# Side-chain swaps in a minibinder against a PapC-like domain

The target was a PapC-like C-terminal domain-containing protein from Acetobacteraceae.

Target sequence: MAATPLAFAQDRRPHPFMLMNLGPEAVVGVELSPAGEQRYGPSLIGRIELPAGSALHLTPPARFDCIADLRVRFADGRVEEHAREDLCQAQRVLRVPSAPR

Starting binder: GELEELFKKYNLVLLQGLDPKDGKPIKYKFYFSDPDGSFVVEIGETSSKSEAISILKEYLKIVEKLLKKEPENENLKNTKEELESMLKFIEKQ

The predicted pose of the binder on its target:
Amino acid sequence: MAATPLAFAQDRRPHPFMLMNLGPEAVVGVELSPAGEQRYGPSLIGRIELPAGSALHLTPPARFDCIADLRVRFADGRVEEHAREDLCQAQRVLRVPSAPR
Amino acid sequence: GELEELFKKYNLVLLQGLDPKDGKPIKYKFYFSDPDGSFVVEIGETSSKSEAISILKEYLKIVEKLLKKEPENENLKNTKEELESMLKFIEKQ
Repeated sequence: MAATPLAFAQDRRPHPFMLMNLGPEAVVGVELSPAGEQRYGPSLIGRIELPAGSALHLTPPARFDCIADLRVRFADGRVEEHAREDLCQAQRVLRVPSAPR
Repeated sequence: GELEELFKKYNLVLLQGLDPKDGKPIKYKFYFSDPDGSFVVEIGETSSKSEAISILKEYLKIVEKLLKKEPENENLKNTKEELESMLKFIEKQ
């Protein structure tokens, strides 16, 4: 089979992305699961919090799946899930919370 | 020096404070942390976009120098990509 550029491209691995917290509550956790598996790992931000009105650059684990479910936890206990995020696209911006309630 | 040891042991964290009116960055804070967050130290802050870019370029030079010594070091390769990404984001703002 031809070694297609997409199959061997250097960019078919997770890349840093920006998380923008545009809501009123701090983000206290950002976790990943392989898509559809409901197996969320440790928070990408550890014990760091992302304050309201702030942005942070995040790097997924180097060998994580390209298509992943992403979970954002807020200081007030709310959780927001983003299904099937493509971690292998460069320069992504994720704005949270995703919709007003 | 001291920065080289920090890049070898810790993760660089760039936090941007955003203007509530338009979401544009108005402050840039640089930290080092470990993956668990048990070590966190702020190493600088600025409200100047041009100064933030200059700082990131200096950090990139340091990381590239370290990579010449350890070209297979995955943490340093990841940090280089992070710095390049941060620069691209900031330069688009």

Every structure here was computed, and every gain, loss or tie is an estimate rather than a measurement.

## G23P and E81D

Predicted affinity held about level with the starting design. On the binder's third helix, Glu81 had formed a salt bridge with target Arg13, hydrogen-bonded to His15 and touched Pro16. The shorter Asp kept only the salt bridge. Pro23, in a binder loop, just grazed target Met20 and Leu22. Neither swap was kept.

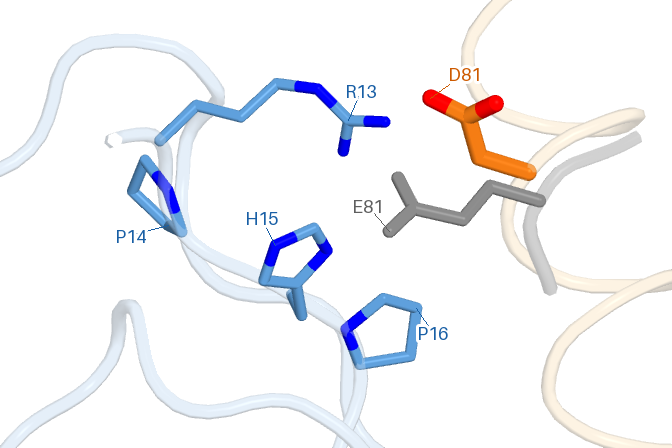
E81D near target Arg13, His15 and Pro16, with the old side chain gray, the new one orange and the target's residues blue. These views use one predicted model apiece and draw its polar contacts as dashes; the discussion ignores those that don't recur across predictions.

## S38T and E82R

With these swaps, the complex was expected to form far less readily. The binder's loop residue Thr38 gained a hydrogen bond to target Arg47, and Arg82 on the third helix still bonded to target Thr59, as Glu had. The contacts don't explain the drop, though reversing a charge against an arginine-rich target may have hurt.

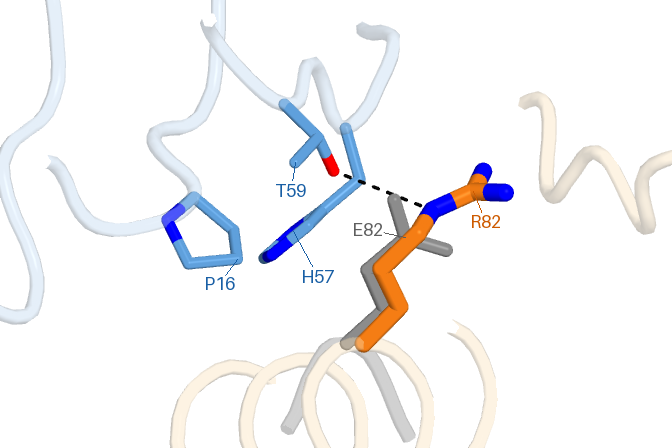
E82R beside target Pro16, His57 and Thr59.

## S38Q and M86Q

This form of the binder was predicted to grip the target far less tightly. Gln38 leaned on target Arg47, and Gln86 on the third helix met target His57, as Met had. Binder Glu82 lost its packing against target Thr59. A polar amide may be a poor substitute for methionine's greasy chain, but either swap could have been responsible.

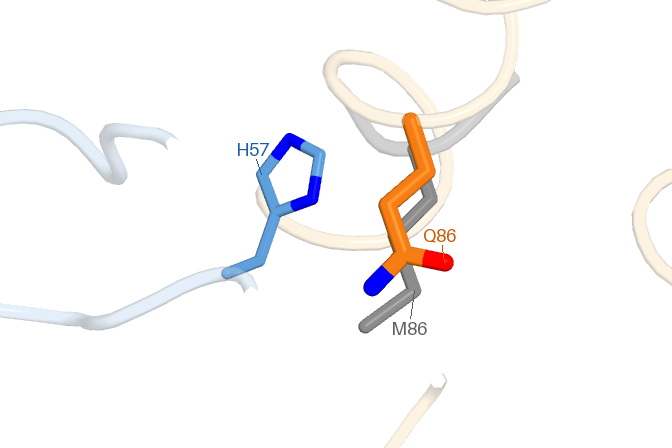
M86Q beside target His57.

## D36Y and N78R

The modelled complex was about as tight as before. Arg78, on the binder's third helix, reached target Thr59, whereas Asn had only brushed Ala62. In the binder's loop, Tyr36 stayed as peripheral to target Arg47 as Asp had been. The starting sequence remained the working design.

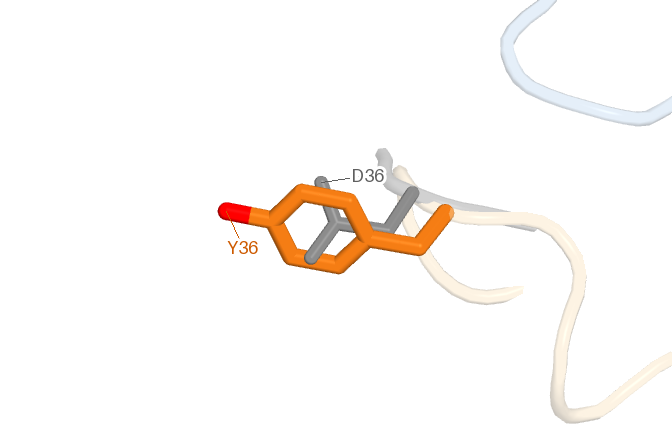
D36Y, with no target residue close enough to draw.

## L15I and Q93R

Computed affinity was essentially unchanged. Leu15, on the binder's first strand, had rested against target Leu50 and Ser54. Ile, which branches closer to the backbone, only skimmed these and their neighbors. Arg93 at the binder's tail found no steady partner, and both swaps were set aside.

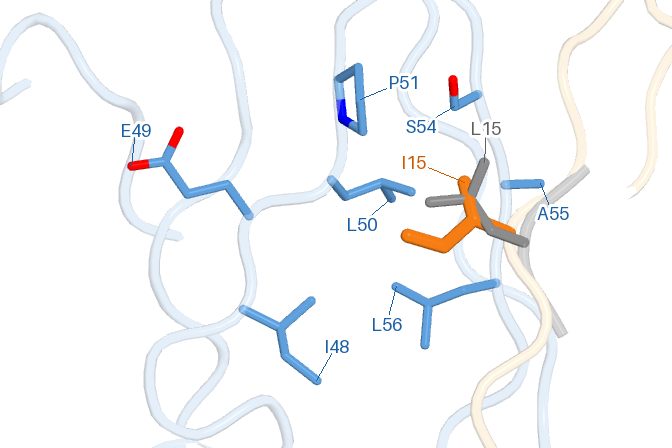
L15I among target Ile48, Leu50, Pro51, Ser54 and Leu56.

## L18D and E82F

Given this pair, the complex was predicted to form much less readily, and the binder could not be placed reliably. Binder Leu18 had lain across target Gly53, Ser54 and Ala55, with a backbone hydrogen bond to Gly53. Asp would put a charge on that small-residue patch, while Phe82 could not repeat Glu's side-chain bond to target Thr59. Either might have unsettled the interface.

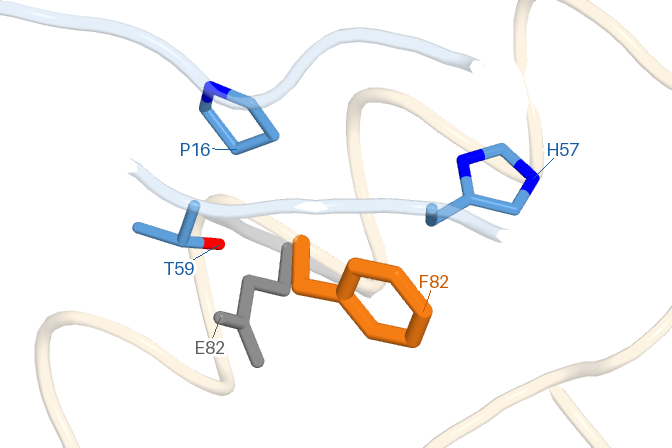
E82F laid onto the earlier design's pose, near target Pro16, His57 and Thr59.

## N78R and E81H

This candidate gripped the target more tightly in the prediction, and it became the working design. Binder Arg78 again reached target Thr59. His81 gave up the salt bridge but nestled against target Arg13, His15 and Pro16, keeping the hydrogen bond to His15. Binder Phe89 added a backbone hydrogen bond to target Gln91.

Since N78R had been neutral alongside D36Y, the ring's fit at position 81 is a plausible contributor, although E81H was never tested alone.

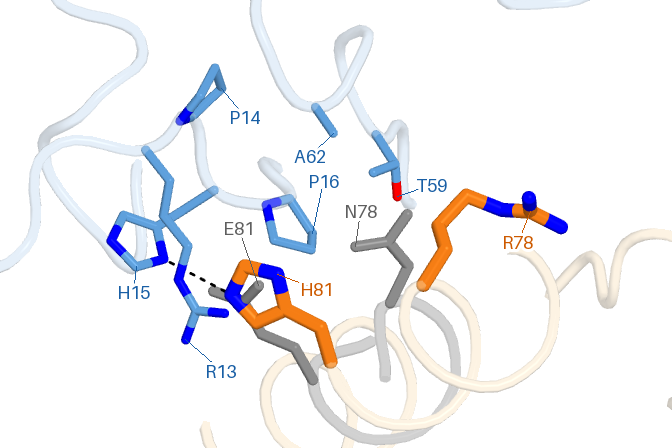
E81H and N78R with target Arg13, His15, Pro16, Thr59 and Ala62.

## L14F and F89K

The predicted complex was far looser than with the working design. Phe89, late in the binder's third helix, had contacted target Phe17, Met18, His57, Gln91, Arg92 and Val93. Lys retained only Met18 and His57. On the first strand, Phe14 merely grazed target His57, where Leu had sat firmly, and binder Gln16 lost its bond to that histidine. Losing the broad aromatic contact probably mattered, but both sites suffered.

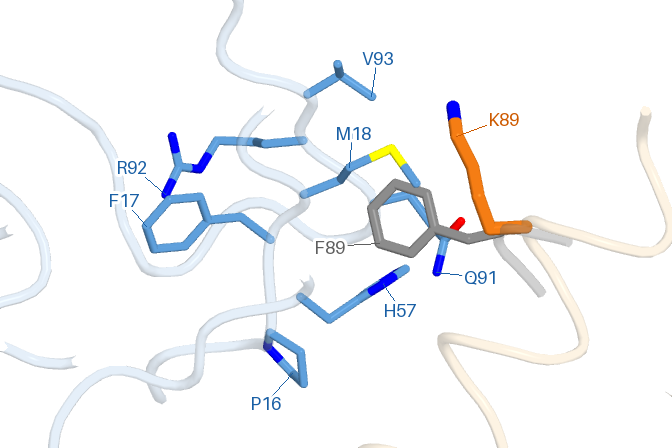
F89K among target Phe17, Met18, His57, Gln91, Arg92 and Val93.

## F7L and Q16E

Predicted affinity improved, and both swaps joined the working design. Glu16, on the binder's first strand, preserved Gln's backbone bond to target Ala55 and its hydrogen bond to His57. Binder Leu14 gained a backbone bond to His57, extending the strand pairing, and Val40 regained contact with target Ile48.

A carboxylate may be a better partner for histidine than an amide. Position 7, in the first helix, made no steady target contact before or after, but could have helped through the fold.

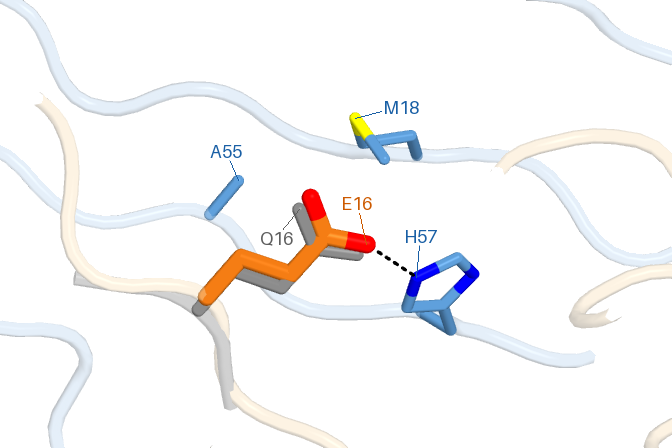
Q16E beside target Met18, Ala55 and His57.

## L18E and H81R

With these changes, the modelled complex formed far less readily. Binder Glu18 lost Leu's backbone bond to target Gly53 and most of its packing. Arg81 brought a positive charge close to target Arg13 and gave up the His15 bond. Binder Ser85 and Phe89 also lost their backbone bonds to target Gln91. Both charge repulsion and a loosened strand are plausible causes.

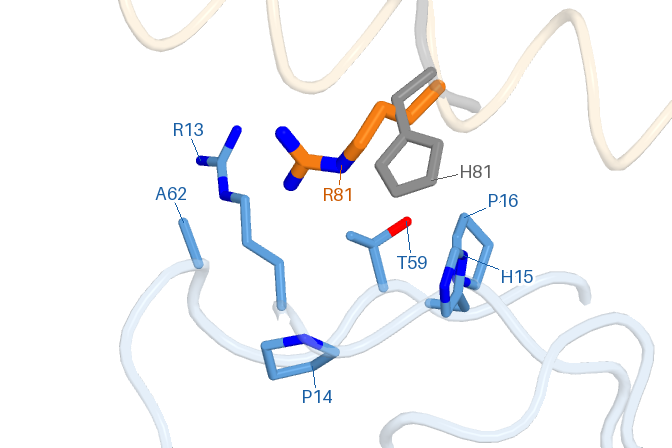
H81R near target Arg13, His15 and Pro16.

## L14D and E16F

This version was expected to hold the target much less tightly. Binder Asp14 kept the backbone bond to target His57 but lost Leu's packing there. Phe16 lay against target Met18 and Ala55 but could not hydrogen-bond to His57, and binder Phe89 slipped off His57 and Phe17. New contacts, including a bond from binder Ser85 to that histidine, apparently did not compensate.

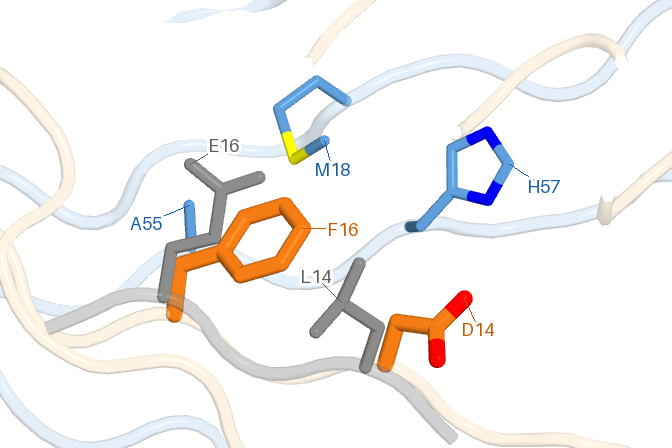
E16F and L14D with target Met18, Ala55 and His57.

## S38T and E82I

The complex was likely far looser, with no dependable binding arrangement predicted. Ile82 lacks the polar tip with which the binder's Glu bonded to target Thr59. The loop swap S38T looks milder, but it had also accompanied E82R, so its share of the loss is unresolved.

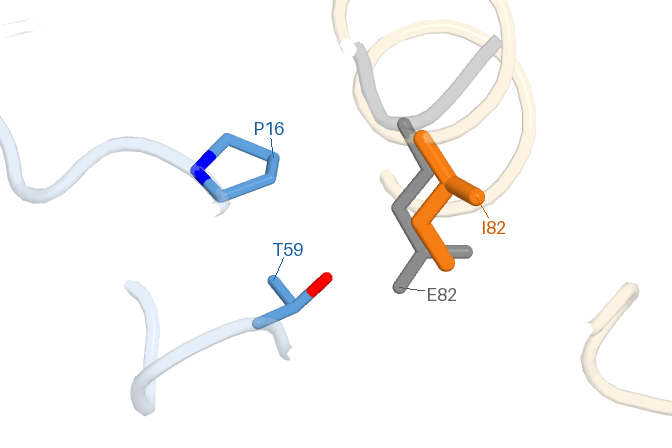
E82I laid onto the earlier design's pose, near target Pro16 and Thr59.

## E16D and L18Y

Estimated affinity fell sharply. Binder Asp16 kept the bonds to target Ala55 and His57, while Tyr18 held the Gly53 backbone bond and reached Met20. However, binder Leu14 and Phe89 lost their backbone bonds to target His57 and Gln91, respectively. A shorter acid or a bulkier ring may have shifted the strand.

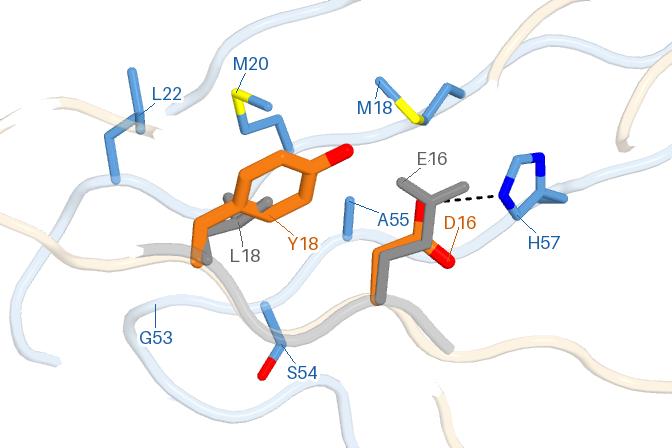
L18Y and E16D with target Met20, Gly53, Ser54, Ala55 and His57.

## E16D and H81D

Carrying these two aspartates, the binder was predicted to form its complex far less readily. Asp16 again kept Glu's bonds to target Ala55 and His57. Asp81 restored the salt bridge with target Arg13 and still touched Pro16, but lost His15. These modest changes do not readily explain so large a drop.

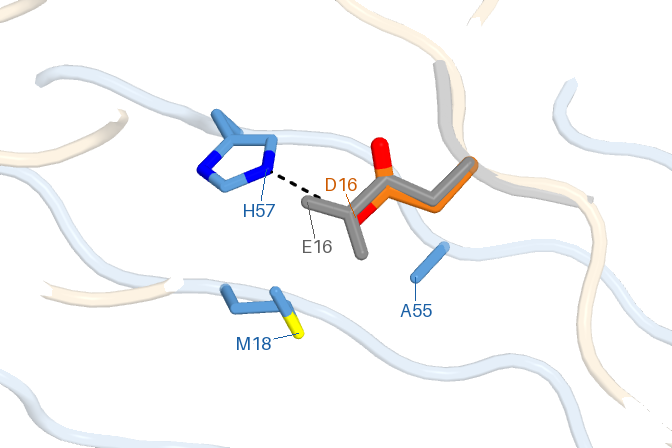
E16D beside target Met18, Ala55 and His57.

## M86R and K92E

The computed grip of this candidate was much weaker. On the third helix, Arg86 still met target His57, and Glu92 was as marginal to target Gln91 as Lys had been. Binder Leu14 and Ser85 lost backbone bonds to the target, and Phe89 left target Phe17. As with M86Q, a polar replacement for methionine may have disturbed the surrounding fit.

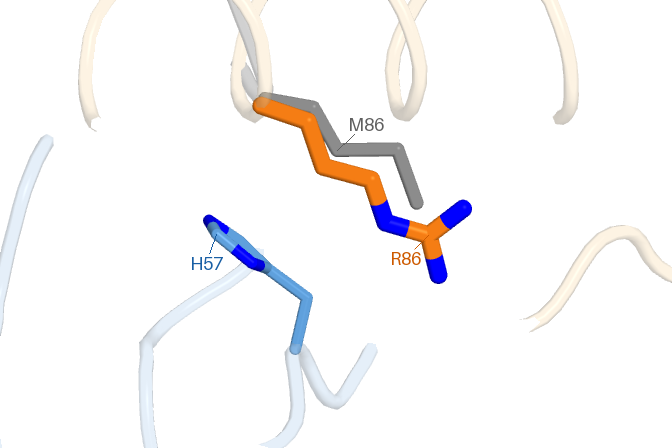
M86R beside target His57.

## S38D and V40F

The predicted complex was little different in tightness from the working design's. Binder Asp38 made a salt bridge with target Arg47, and Gly37 added a backbone bond to it. Phe40, on the third strand, contacted target Ile48 just as Val had. An exposed salt bridge competes with water, which may be why it added little. Neither swap was adopted.

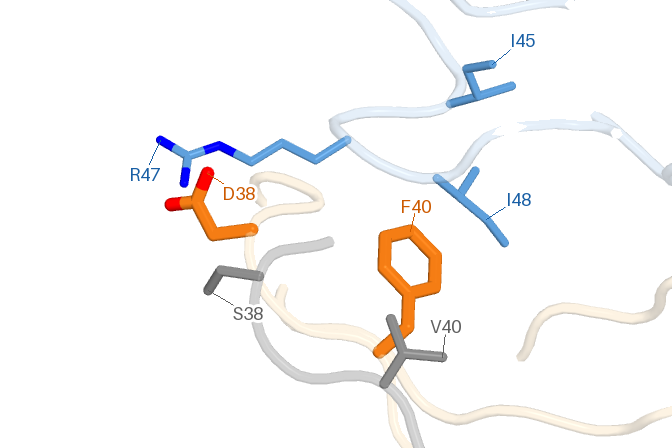
V40F and S38D with target Ile45, Arg47 and Ile48.

## E82Q and Q93L

Predicted affinity dropped steeply, and the binder docked differently. Gln82 sat against target Ala52 and Gly53, having left Thr59, while the tail residue Leu93 made no steady contact. Gln is nearly Glu's shape, so the result hints that the negative charge matters at position 82, though the tail swap cannot be excluded.

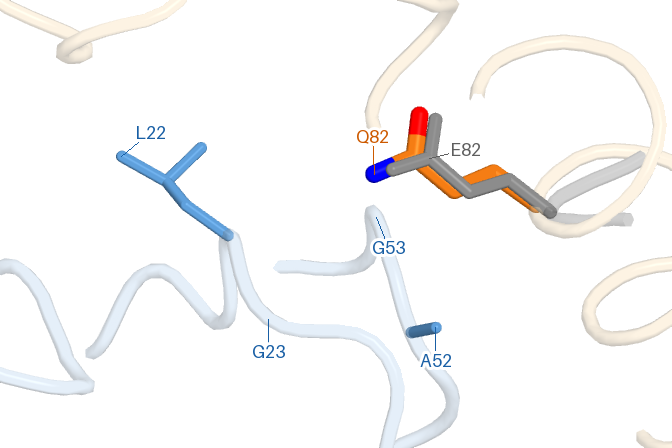
E82Q with the old binder laid onto the new pose, near target Leu22, Ala52 and Gly53.

## E82L and M86Q

With this pair, the complex was expected to form much less readily, and no trustworthy docking emerged. Leu82 removed the binder's side-chain hydrogen bond to target Thr59, while Gln86 replaced the methionine against target His57. Both positions had featured in large predicted losses already, and their effects could not be separated.

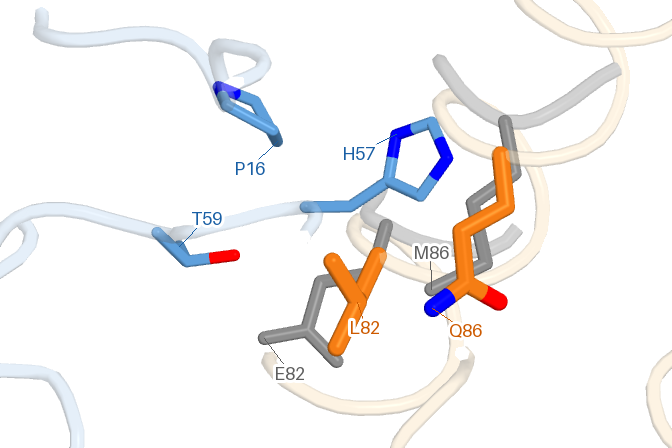
E82L and M86Q laid onto the earlier design's pose, near target Pro16, His57 and Thr59.

## E16Y and H81D

This form was predicted to grip about as tightly as the working design, and was not kept. Binder Tyr16 spread over target Met18, Ala55, Leu56 and His57 and, unlike Phe, hydrogen-bonded to His57. Asp81 paired with target Arg13, while binder Leu14 lost its hold on His57.

The earlier candidate with H81D and E16D differed only at position 16 and fared far worse. In that setting, Tyr was clearly favored over Asp, perhaps for its reach and broader packing.

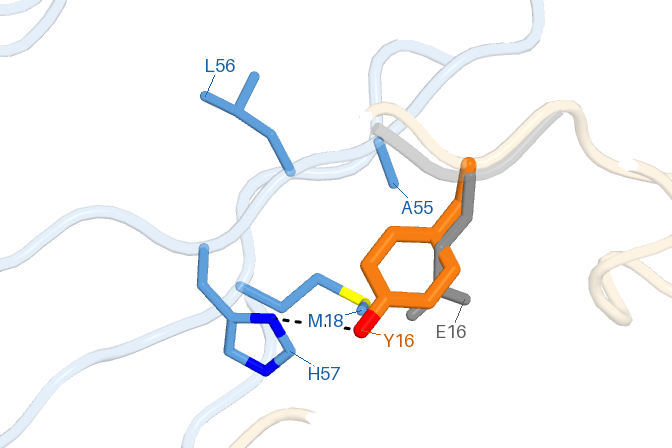
E16Y against target Met18, Ala55, Leu56 and His57.

## The resulting design

The best design carried F7L, Q16E, N78R and E81H. It was predicted to bind better than the start, with a confidently modelled interface.

Final binder: GELEELLKKYNLVLLEGLDPKDGKPIKYKFYFSDPDGSFVVEIGETSSKSEAISILKEYLKIVEKLLKKEPENENLKRTKHELESMLKFIEKQ

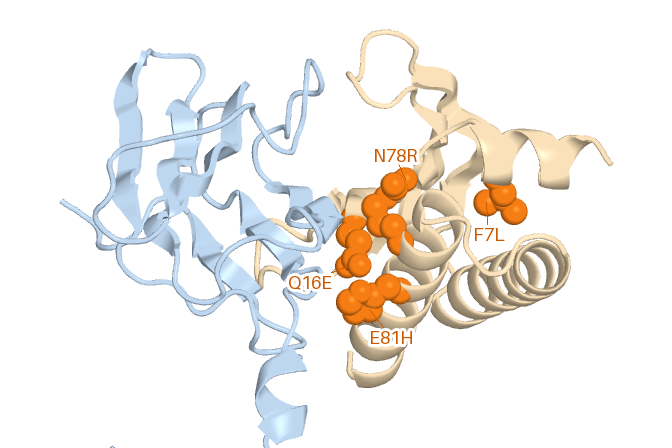
The final complex, with the target pale blue, the binder pale orange and the side chains that differ from the start as orange spheres.

## What this target wants

The predictions favor a binder strand paired with the target's Gly53 to His57 stretch. That means leucines at binder positions 14 and 18, and at 16 a side chain long enough to bond comfortably to target His57, such as Glu or Tyr.

On the third helix, they favor Glu82 against target Thr59, Met86 against His57, and aromatic Phe89 across the patch around Met18 and Gln91. His81, together with Arg78, suited the target's Arg13 to Pro16 loop and Thr59, although an acid at 81 could be tolerated. Changes at binder positions 15, 23, 36 and 40 made little predicted difference.

The predictions argue against acids at 14 or 18, Asp at 16, Arg at 81, polar residues at 86, Lys at 89 and any tested replacement for Glu82. Because the swaps came in pairs, these warnings are inferences, best supported where a position recurred with different partners.